A nanobody against Methanopyrus kandleri archease

The target is the protein archease from Methanopyrus kandleri. The site combines a largely acidic stretch of helix with neighbouring strands and loops, which supply both hydrophobic side chains and further charges.

The target sequence is: MPWEEIEHTADAAFRVWADTPEDLLVEAAKALFDLITDLDAVEPEEEVEIEAEGGDLVELLHDWLEEIHFRHEIDGMLFSDFEVKELKKEEGWKVRGVARGEPYDPDRHPFHTEVKAVTYHNMKVEREDGRWVAEYVVDL

The binder is a nanobody (VHH) that starts as: QLQLVESGGGLVQAGGSMRLSCAASGTIRGYIMGWHRQAPGKQRELVAKIGGEYTEYDDSVKGRFTISRDNTKNTVYLQMNSLKVEDTAVYYCAAQLIFNPSIGYWGQGTQVTVSS

This is the structural model for those sequences.
């Protein structure tokens, strides 16, 4: 291949796809936490409610990921399962859902990468070949 | 921003006991909490720290000092027993975010003076 990804502590990027906007939000959150930890090492025993909004789907995706990341940092939790309970479009987009996981335990949970922020850099949400596709970048 | 306020310092005789408290202005659940101390003319040094499940102590205080935390009161404690003159220092409470270690906070410090 005439290219390769160079590992560094600046950024990580994701492409995510799903059949619905609800599932896209879920898969995007899974991608974030698979970078941070191993999803299969985290038991989904505690539930944290997540509410987010945005004027368009890009703003909504950003707010969704940022709220989950904020709760991860403040509550000292790792998350492994996500569910959208309600997604509405009125004047803008609003979502209500949950993140499920448990408090960090260094004996059981790998912690691969610190994520400092979910950015708007190159963030997009589009329909592509009958599916929803998102791309987003996080600062490391 | 997390604000930390220490209390409980003062003058104590060698061999005595003292308990320090550190009250935080918000949740401490996501933080490694710790106590550091600085004697006159010396660098600030770690005394004890407490994460979610584990504690760590400087060798000079093992068996004499105990760190604990109460997440419901957002408070961290340092129980100091069998105090020695060399324990005299300003004691600082510290917090470091577990998942973003570049973010940390210090208290203003409380003086502990151990007299012979």
């Amino acid at each position: 291949m005439p290219w390769e990804e160079i590992e560094h502590t600046a950024d990580a990027a994701f492409r995510v796809w799903a059949d619905t906007p609800e599932d896209l939000l879920v898969e995007a959150a899974k991608a974030l936490f698979d970078l941070i930890t191993d999803l299969d090492a985290v038991e989904p025993e505690e539930e944290v409610e997540i509410e987010a909004e945005g004027g368009d789907l890009v703003e909504l995706l950003h707010d969704w990921l940022e709220e989950i990341h904020f709760r991860h940092e403040i509550d000292g939790m790792l998350f492994s399962d996500f569910e959208v309970k309600e997604l509405k479009k009125e004047e803008g987009w609003k979502v209500r859902g949950v993140a499920r996981g448990e408090p960090y335990d260094p004996d059981r949970h790998p912690f691969h990468t610190e994520v400092k922020a979910v950015t708007y850099h190159n963030m997009k949400v589009e329909r592509e070949d009958g599916r929803w596709v998102a791309e987003y970048v996080v600062d490391l | 921003q997390l604000q930390l306020v220490e209390s409980g310092g003062g003058l104590v005789q060698a061999g005595g006991s003292m308990r320090l408290s550190c009250a935080a202005s918000g949740t401490i659940r996501g933080y490694i909490m710790g106590w550091h101390r600085q004697a006159p003319g010396k660098q600030r040094e770690l005394v004890a720290k407490i994460g979610g499940e584990y504690t760590e102590y400087d060798d000079s205080v093992k068996g004499r000092f105990t760190i604990s935390r109460d997440n419901t009161k957002n408070t961290v404690y340092l129980q100091m027993n069998s105090l020695k003159v060399e324990d005299t220092a300003v004691y600082y409470c510290a917090a470091q975010l577990i998942f973003n270690p570049s973010i940390g906070y210090w208290g203003q410090g409380t003086q502990v003076t151990v007299s012979s």

All structures and binding outcomes here are computed predictions, and none comes from an assay. Numbering runs sequentially along each chain and follows no antibody scheme.

In the starting model, the binder's CDR1 meets target E46, I74 and D75, while CDR2 lies against target D105 and P106. CDR3 reaches from the helix around target H72 to the loop residues Y104, F111 and E114. Each mutant is made from, and compared with, the best design so far, which I call the working design.

The first mutant combines R29→I and F99→W. In CDR1, R29 forms a salt bridge with target E46 and rests against D75, while F99 in CDR3 nestles among target H72, E73, G76, L78, Y104 and F111. The pair likely disfavors complex formation, and strongly. No reliable pose emerges. Losing the salt bridge and crowding the site with an indole are both plausible causes.

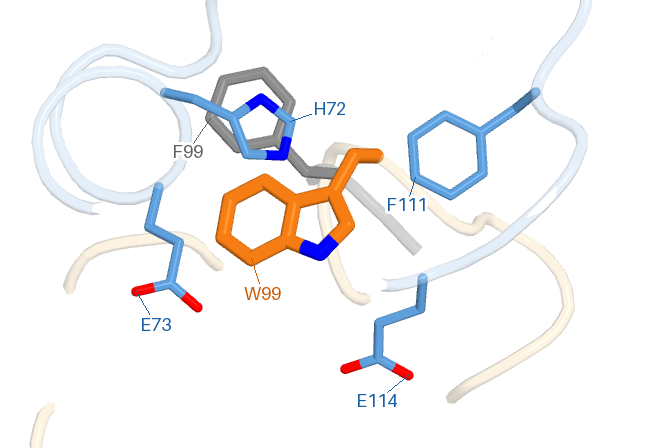
F99→W near target H72, E73, F111 and E114, with the old binder laid onto the new pose and the old side chain gray, the new orange and target residues blue. Only one of the repeated predictions is pictured each time, with dashes for its possible hydrogen bonds; only those that persist from model to model count as bonds in the text.

Next come I98→F and F99→K. Binder I98 leans on target Y104, which is also one of F99's partners. Predicted binding worsens sharply. The model cannot place the binder with confidence, so I can only suggest that lysine suits these largely nonpolar surroundings poorly, or that a ring at 98 is too bulky.

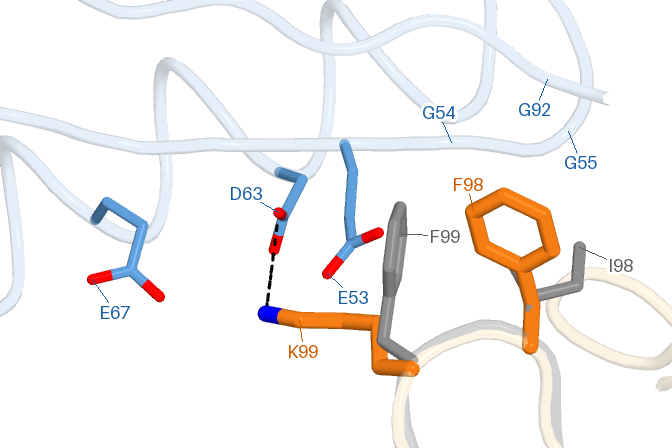
F99→K and I98→F, with the old binder laid onto the new pose, beside the target's E53, G54, G55, D63, E67 and G92.

Y54→I replaces the CDR2 tyrosine that lies against target P106. Engineered into the working design, it is expected to loosen binding greatly. There is no dependable pose to inspect. Aromatic rings stack well on proline, and a branched aliphatic side chain may be a poor substitute for that flat face.

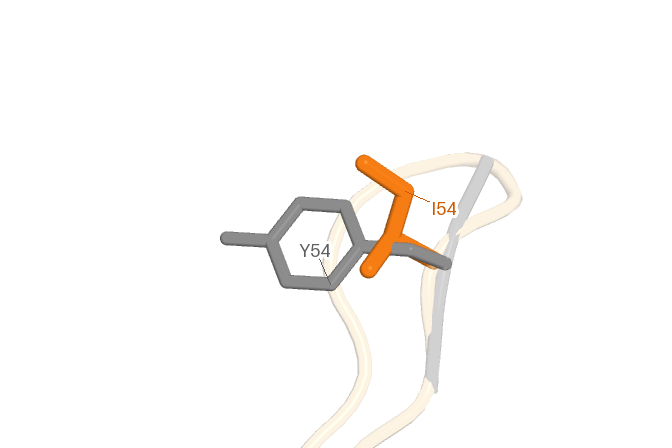
Y54→I, with the old binder laid onto the new pose and no target residue close enough to draw.

Y54→H exchanges the same partner of target P106 for a smaller ring. The modelled interaction is essentially undisturbed, and the working design keeps its tyrosine. H54 makes no persistent target contact, so contacts alone do not explain why histidine is tolerated where isoleucine is not. Perhaps a β-branched residue distorts the loop.

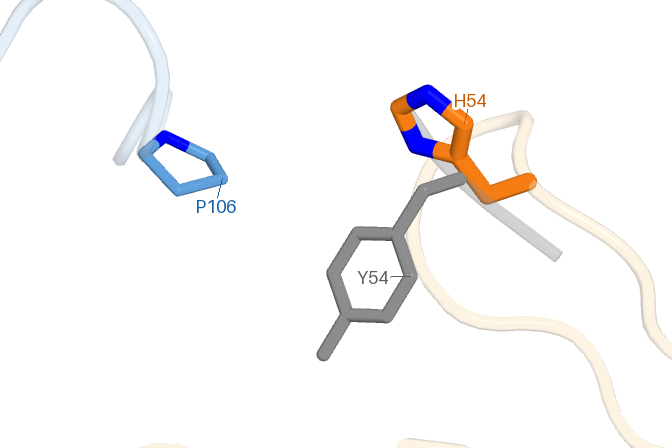
Y54→H beside target P106.

P101→H alters a CDR3 proline that only grazes target E114. It likely disfavors complex formation by a wide margin. No convincing pose is found. With so little direct contact to lose, I suspect that the proline's restricted backbone helps shape CDR3.

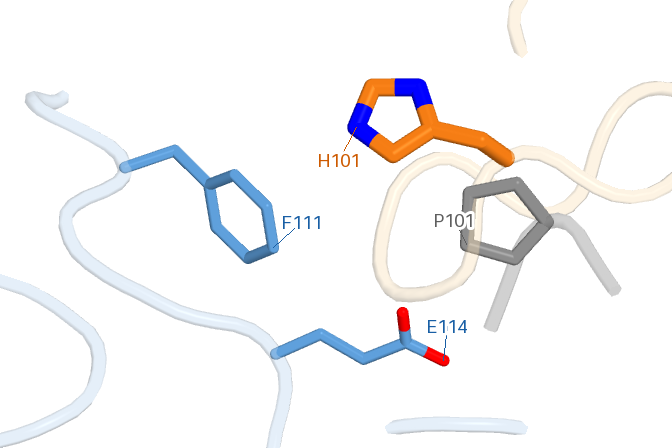
P101→H with target F111 and E114.

Y54→H now comes with L97→R. The tyrosine touches target P106, and L97 in CDR3 sits against target E73. Computed binding is much worse, with no trustworthy pose. Since Y54→H alone is about neutral in this background, suspicion falls on L97→R. A nearby glutamate does not guarantee a useful salt bridge, and the position may need leucine's compact, nonpolar shape.

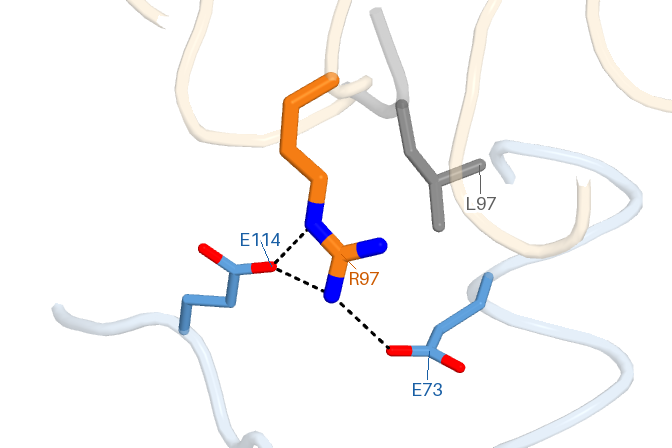
L97→R with target E73 and E114.

Another mutant pairs R29→N with L97→R, changing the arginine that meets target E46 and D75 and the leucine against target E73. In the working design, these mutations are predicted to loosen binding severely. The binder's placement is uncertain. Asparagine cannot keep the salt bridge, but L97→R could account for the loss by itself.

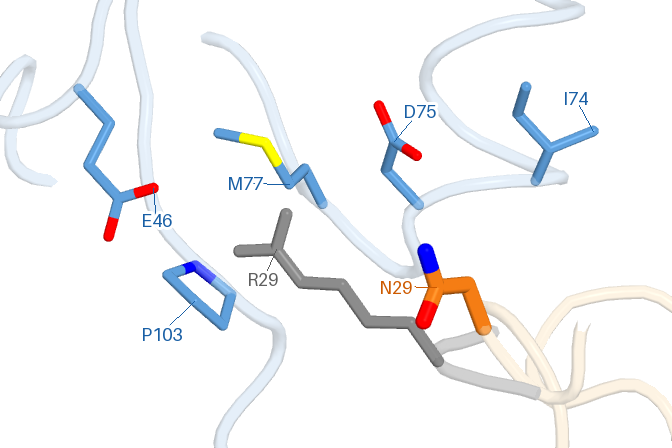
R29→N with target E46, I74, D75, M77 and P103.

P101→Q puts a flexible, neutral side chain where proline brushes target E114. With this mutation, the computed interaction is badly undermined, and no pose is credible. Two quite different replacements now give the same result, which supports a conformational role for the proline.

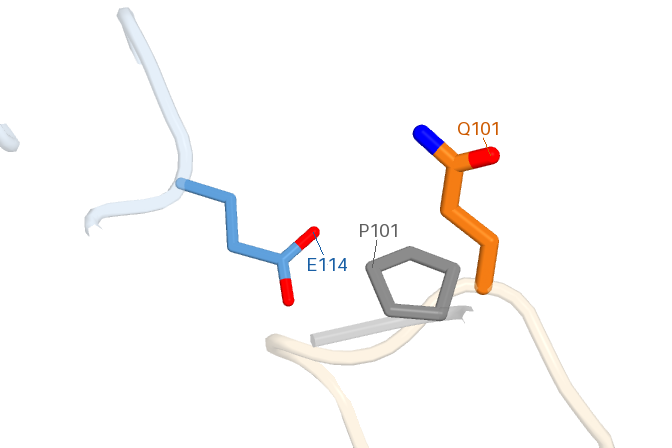
P101→Q beside target E114.

G30→T and F99→T touch two loops at once. G30 in CDR1 makes a main-chain hydrogen bond to the backbone of target I74, and F99 occupies the patch around target L78, Y104 and F111. The combination likely disfavors complex formation heavily. Without a reliable pose, the cause stays open: threonine may crowd the backbone contact at 30, leave space unfilled at 99, or both.

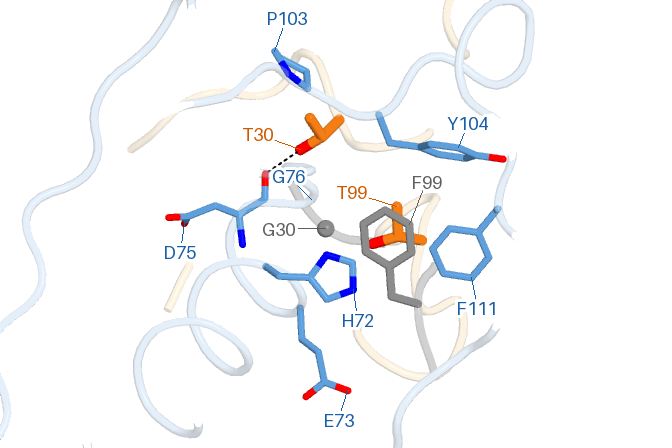
F99→T and G30→T with target H72, E73, D75, G76, P103, Y104 and F111.

G52→N and N100→R also span two loops. G52 in CDR2 has no consistent target partner, and N100 in CDR3 rests against target E114. Predicted binding improves greatly, and both mutations enter the working design. R100 lies against target E73, E114 and K116 and forms salt bridges with both glutamates, while N52 lightly brushes target D75, G76 and P103. Binder F99 also trades its contact with target E73 for one with M77. A long cationic side chain linking two acids is the most appealing explanation, although neither mutation is tested alone.

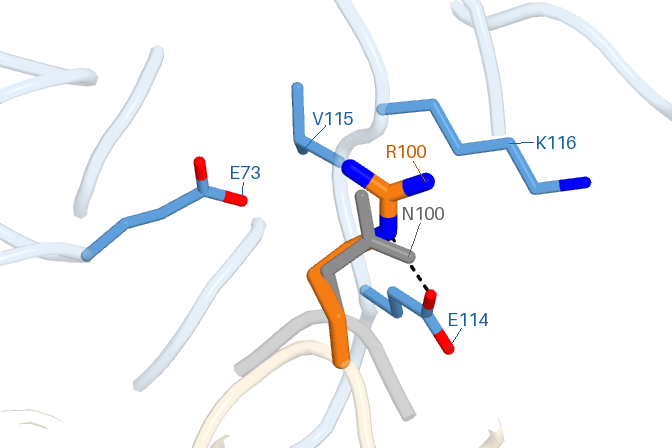
N100→R with target E73, E114, V115 and K116.

On this background come E53→A and F99→Y. Binder E53, in CDR2, touches target P103 and D105, and F99 contacts target H72, G76, M77, L78, Y104 and F111. Introduced together, they are expected to loosen binding drastically. The model settles on no firm pose. Tyrosine's hydroxyl may be hard to accommodate in a snug site, but I cannot exclude a cost from the alanine.

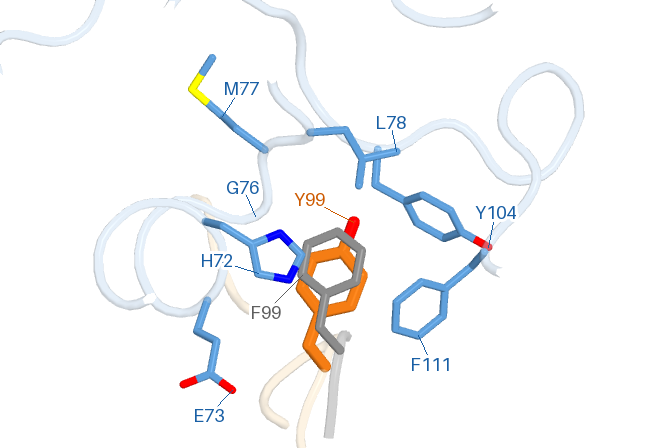
F99→Y with target H72, E73, G76, M77, L78, Y104 and F111.

The next mutant carries Y54→H and S102→D. Y54 still lies on target P106, while S102 in CDR3 has no lasting target contact. The modelled interaction is undermined, and the pair is not kept. H54 hydrogen-bonds to target D107, binder N52 gains a hydrogen bond to the backbone of target Y104, and binder E53 loses its contact with target D105. The new D102 sits close to target E114, so repulsion between the carboxylates is the probable cost.

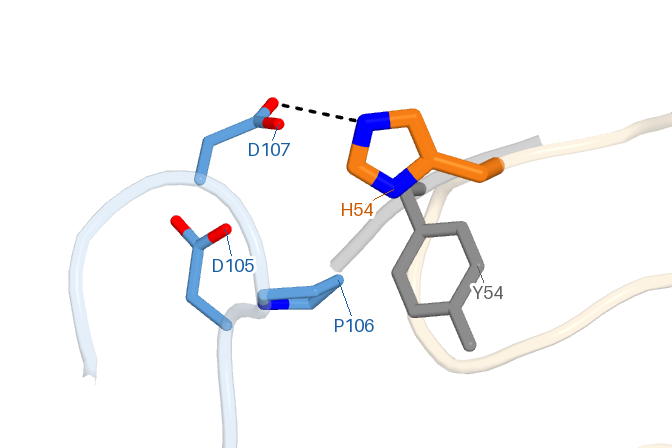
Y54→H in the double mutant, with target D105, P106 and D107.

G30→L adds a side chain to the glycine that pairs with the backbone of target I74. It likely disfavors complex formation to a large degree, and no pose can be trusted. This single mutation suggests that CDR1 needs either glycine's small size or its backbone freedom to approach the helix.

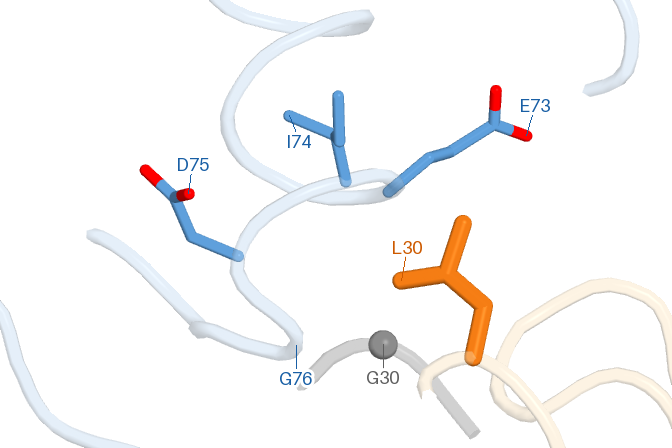
G30→L with target E73, I74, D75 and G76.

G30→Y and P101→H change that same partner of target I74 along with the proline at the edge of target E114. Computed binding worsens steeply, leaving the binder's position unresolved. Both positions have proved sensitive on their own, so either mutation might suffice.

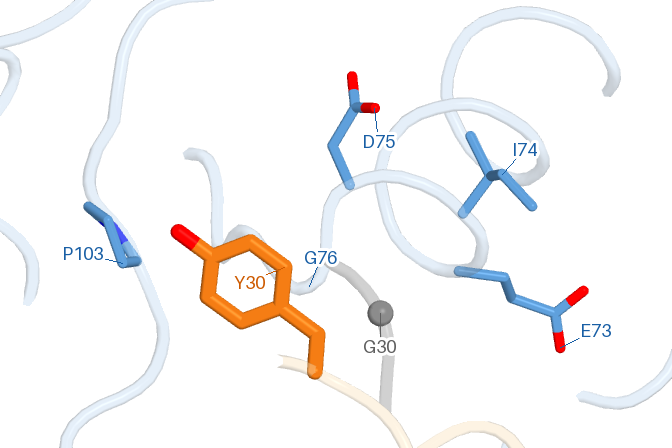
G30→Y with target E73, I74, D75, G76 and P103.

Y54→H is then tried alone in the design carrying N52 and R100, again replacing the tyrosine on target P106. Here it is predicted to tighten binding slightly, and it joins the working design. H54 keeps the P106 contact and adds a hydrogen bond to target D107, while binder E53 no longer touches target D105. The imidazole seems to provide both a flat face and a polar partner. The comparison also points to S102→D as the liability in the earlier pair.

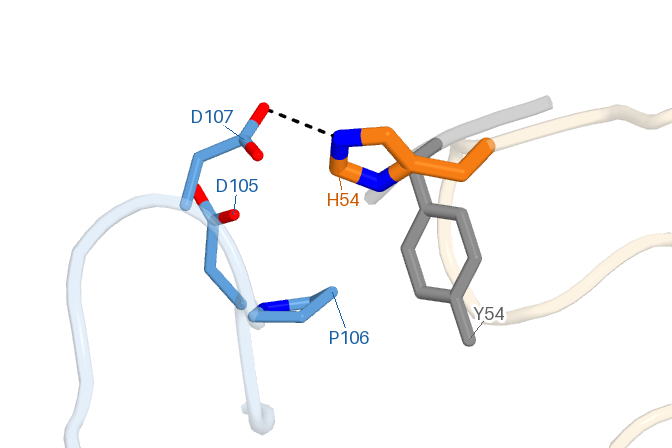
Y54→H as a single mutation, with target D105, P106 and D107.

E53→G removes a binder glutamate that now has no steady partner on the target. The computed interaction is slightly reinforced, and the mutation is kept. G53 makes no persistent contact either, but neighbouring N52 settles against target Y104 and P106. Glycine may let the loop adjust, and removing a negative charge near target D105 and D107 may also help.

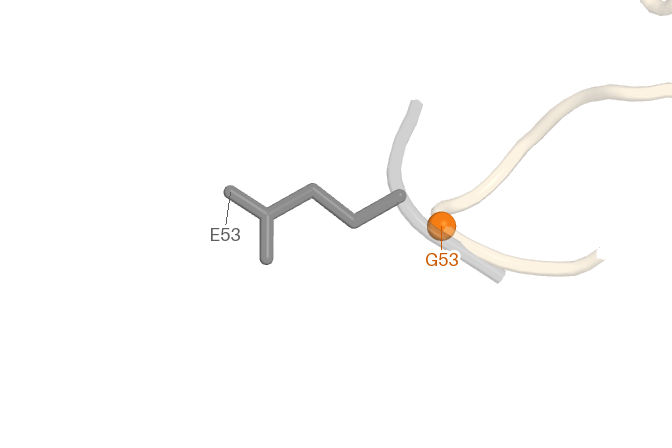
E53→G, with no target residue close enough to draw.

The best design overall carries G52→N, E53→G, Y54→H and N100→R. It is predicted to bind far better than the start, although confidence in its modelled interface is only moderate.

Its sequence is: QLQLVESGGGLVQAGGSMRLSCAASGTIRGYIMGWHRQAPGKQRELVAKIGNGHTEYDDSVKGRFTISRDNTKNTVYLQMNSLKVEDTAVYYCAAQLIFRPSIGYWGQGTQVTVSS

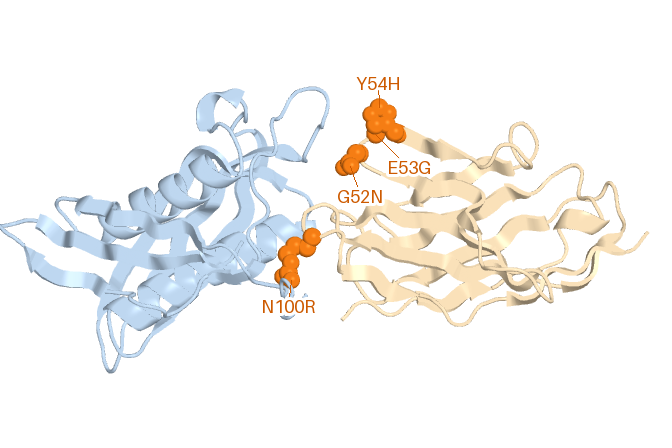
The whole final complex, with the target pale blue, the binder pale orange and the side chains that differ from the start as orange spheres.

The predictions favor a CDR3 that combines hydrophobic packing with one well-placed positive charge. Phenylalanine at 99 fills the patch formed by target H72, G76, M77, L78, Y104 and F111. Every mutant replacing it fares much worse, though each carries a second mutation. Beside it, binder L97 and I98 cover target E73 and Y104, arginine at 100 bridges target E73 and E114, and proline at 101 probably holds the loop in shape.

In CDR1, the favored arrangement has T27 against target I74, arginine at 29 paired with target E46, and glycine at 30 bonded to the backbone of target I74. In CDR2, it has asparagine at 52 against target Y104 and P106, glycine at 53, and a flat ring at 54. Histidine has a slight edge there, although it is not among the steady contacts of the final model.

The predictions argue against bulk at binder position 30, isoleucine at 54, arginine at 97, replacing the proline at 101, and an acid at 102. Charge complementarity appears to help on this acidic surface only where the side chain also fits.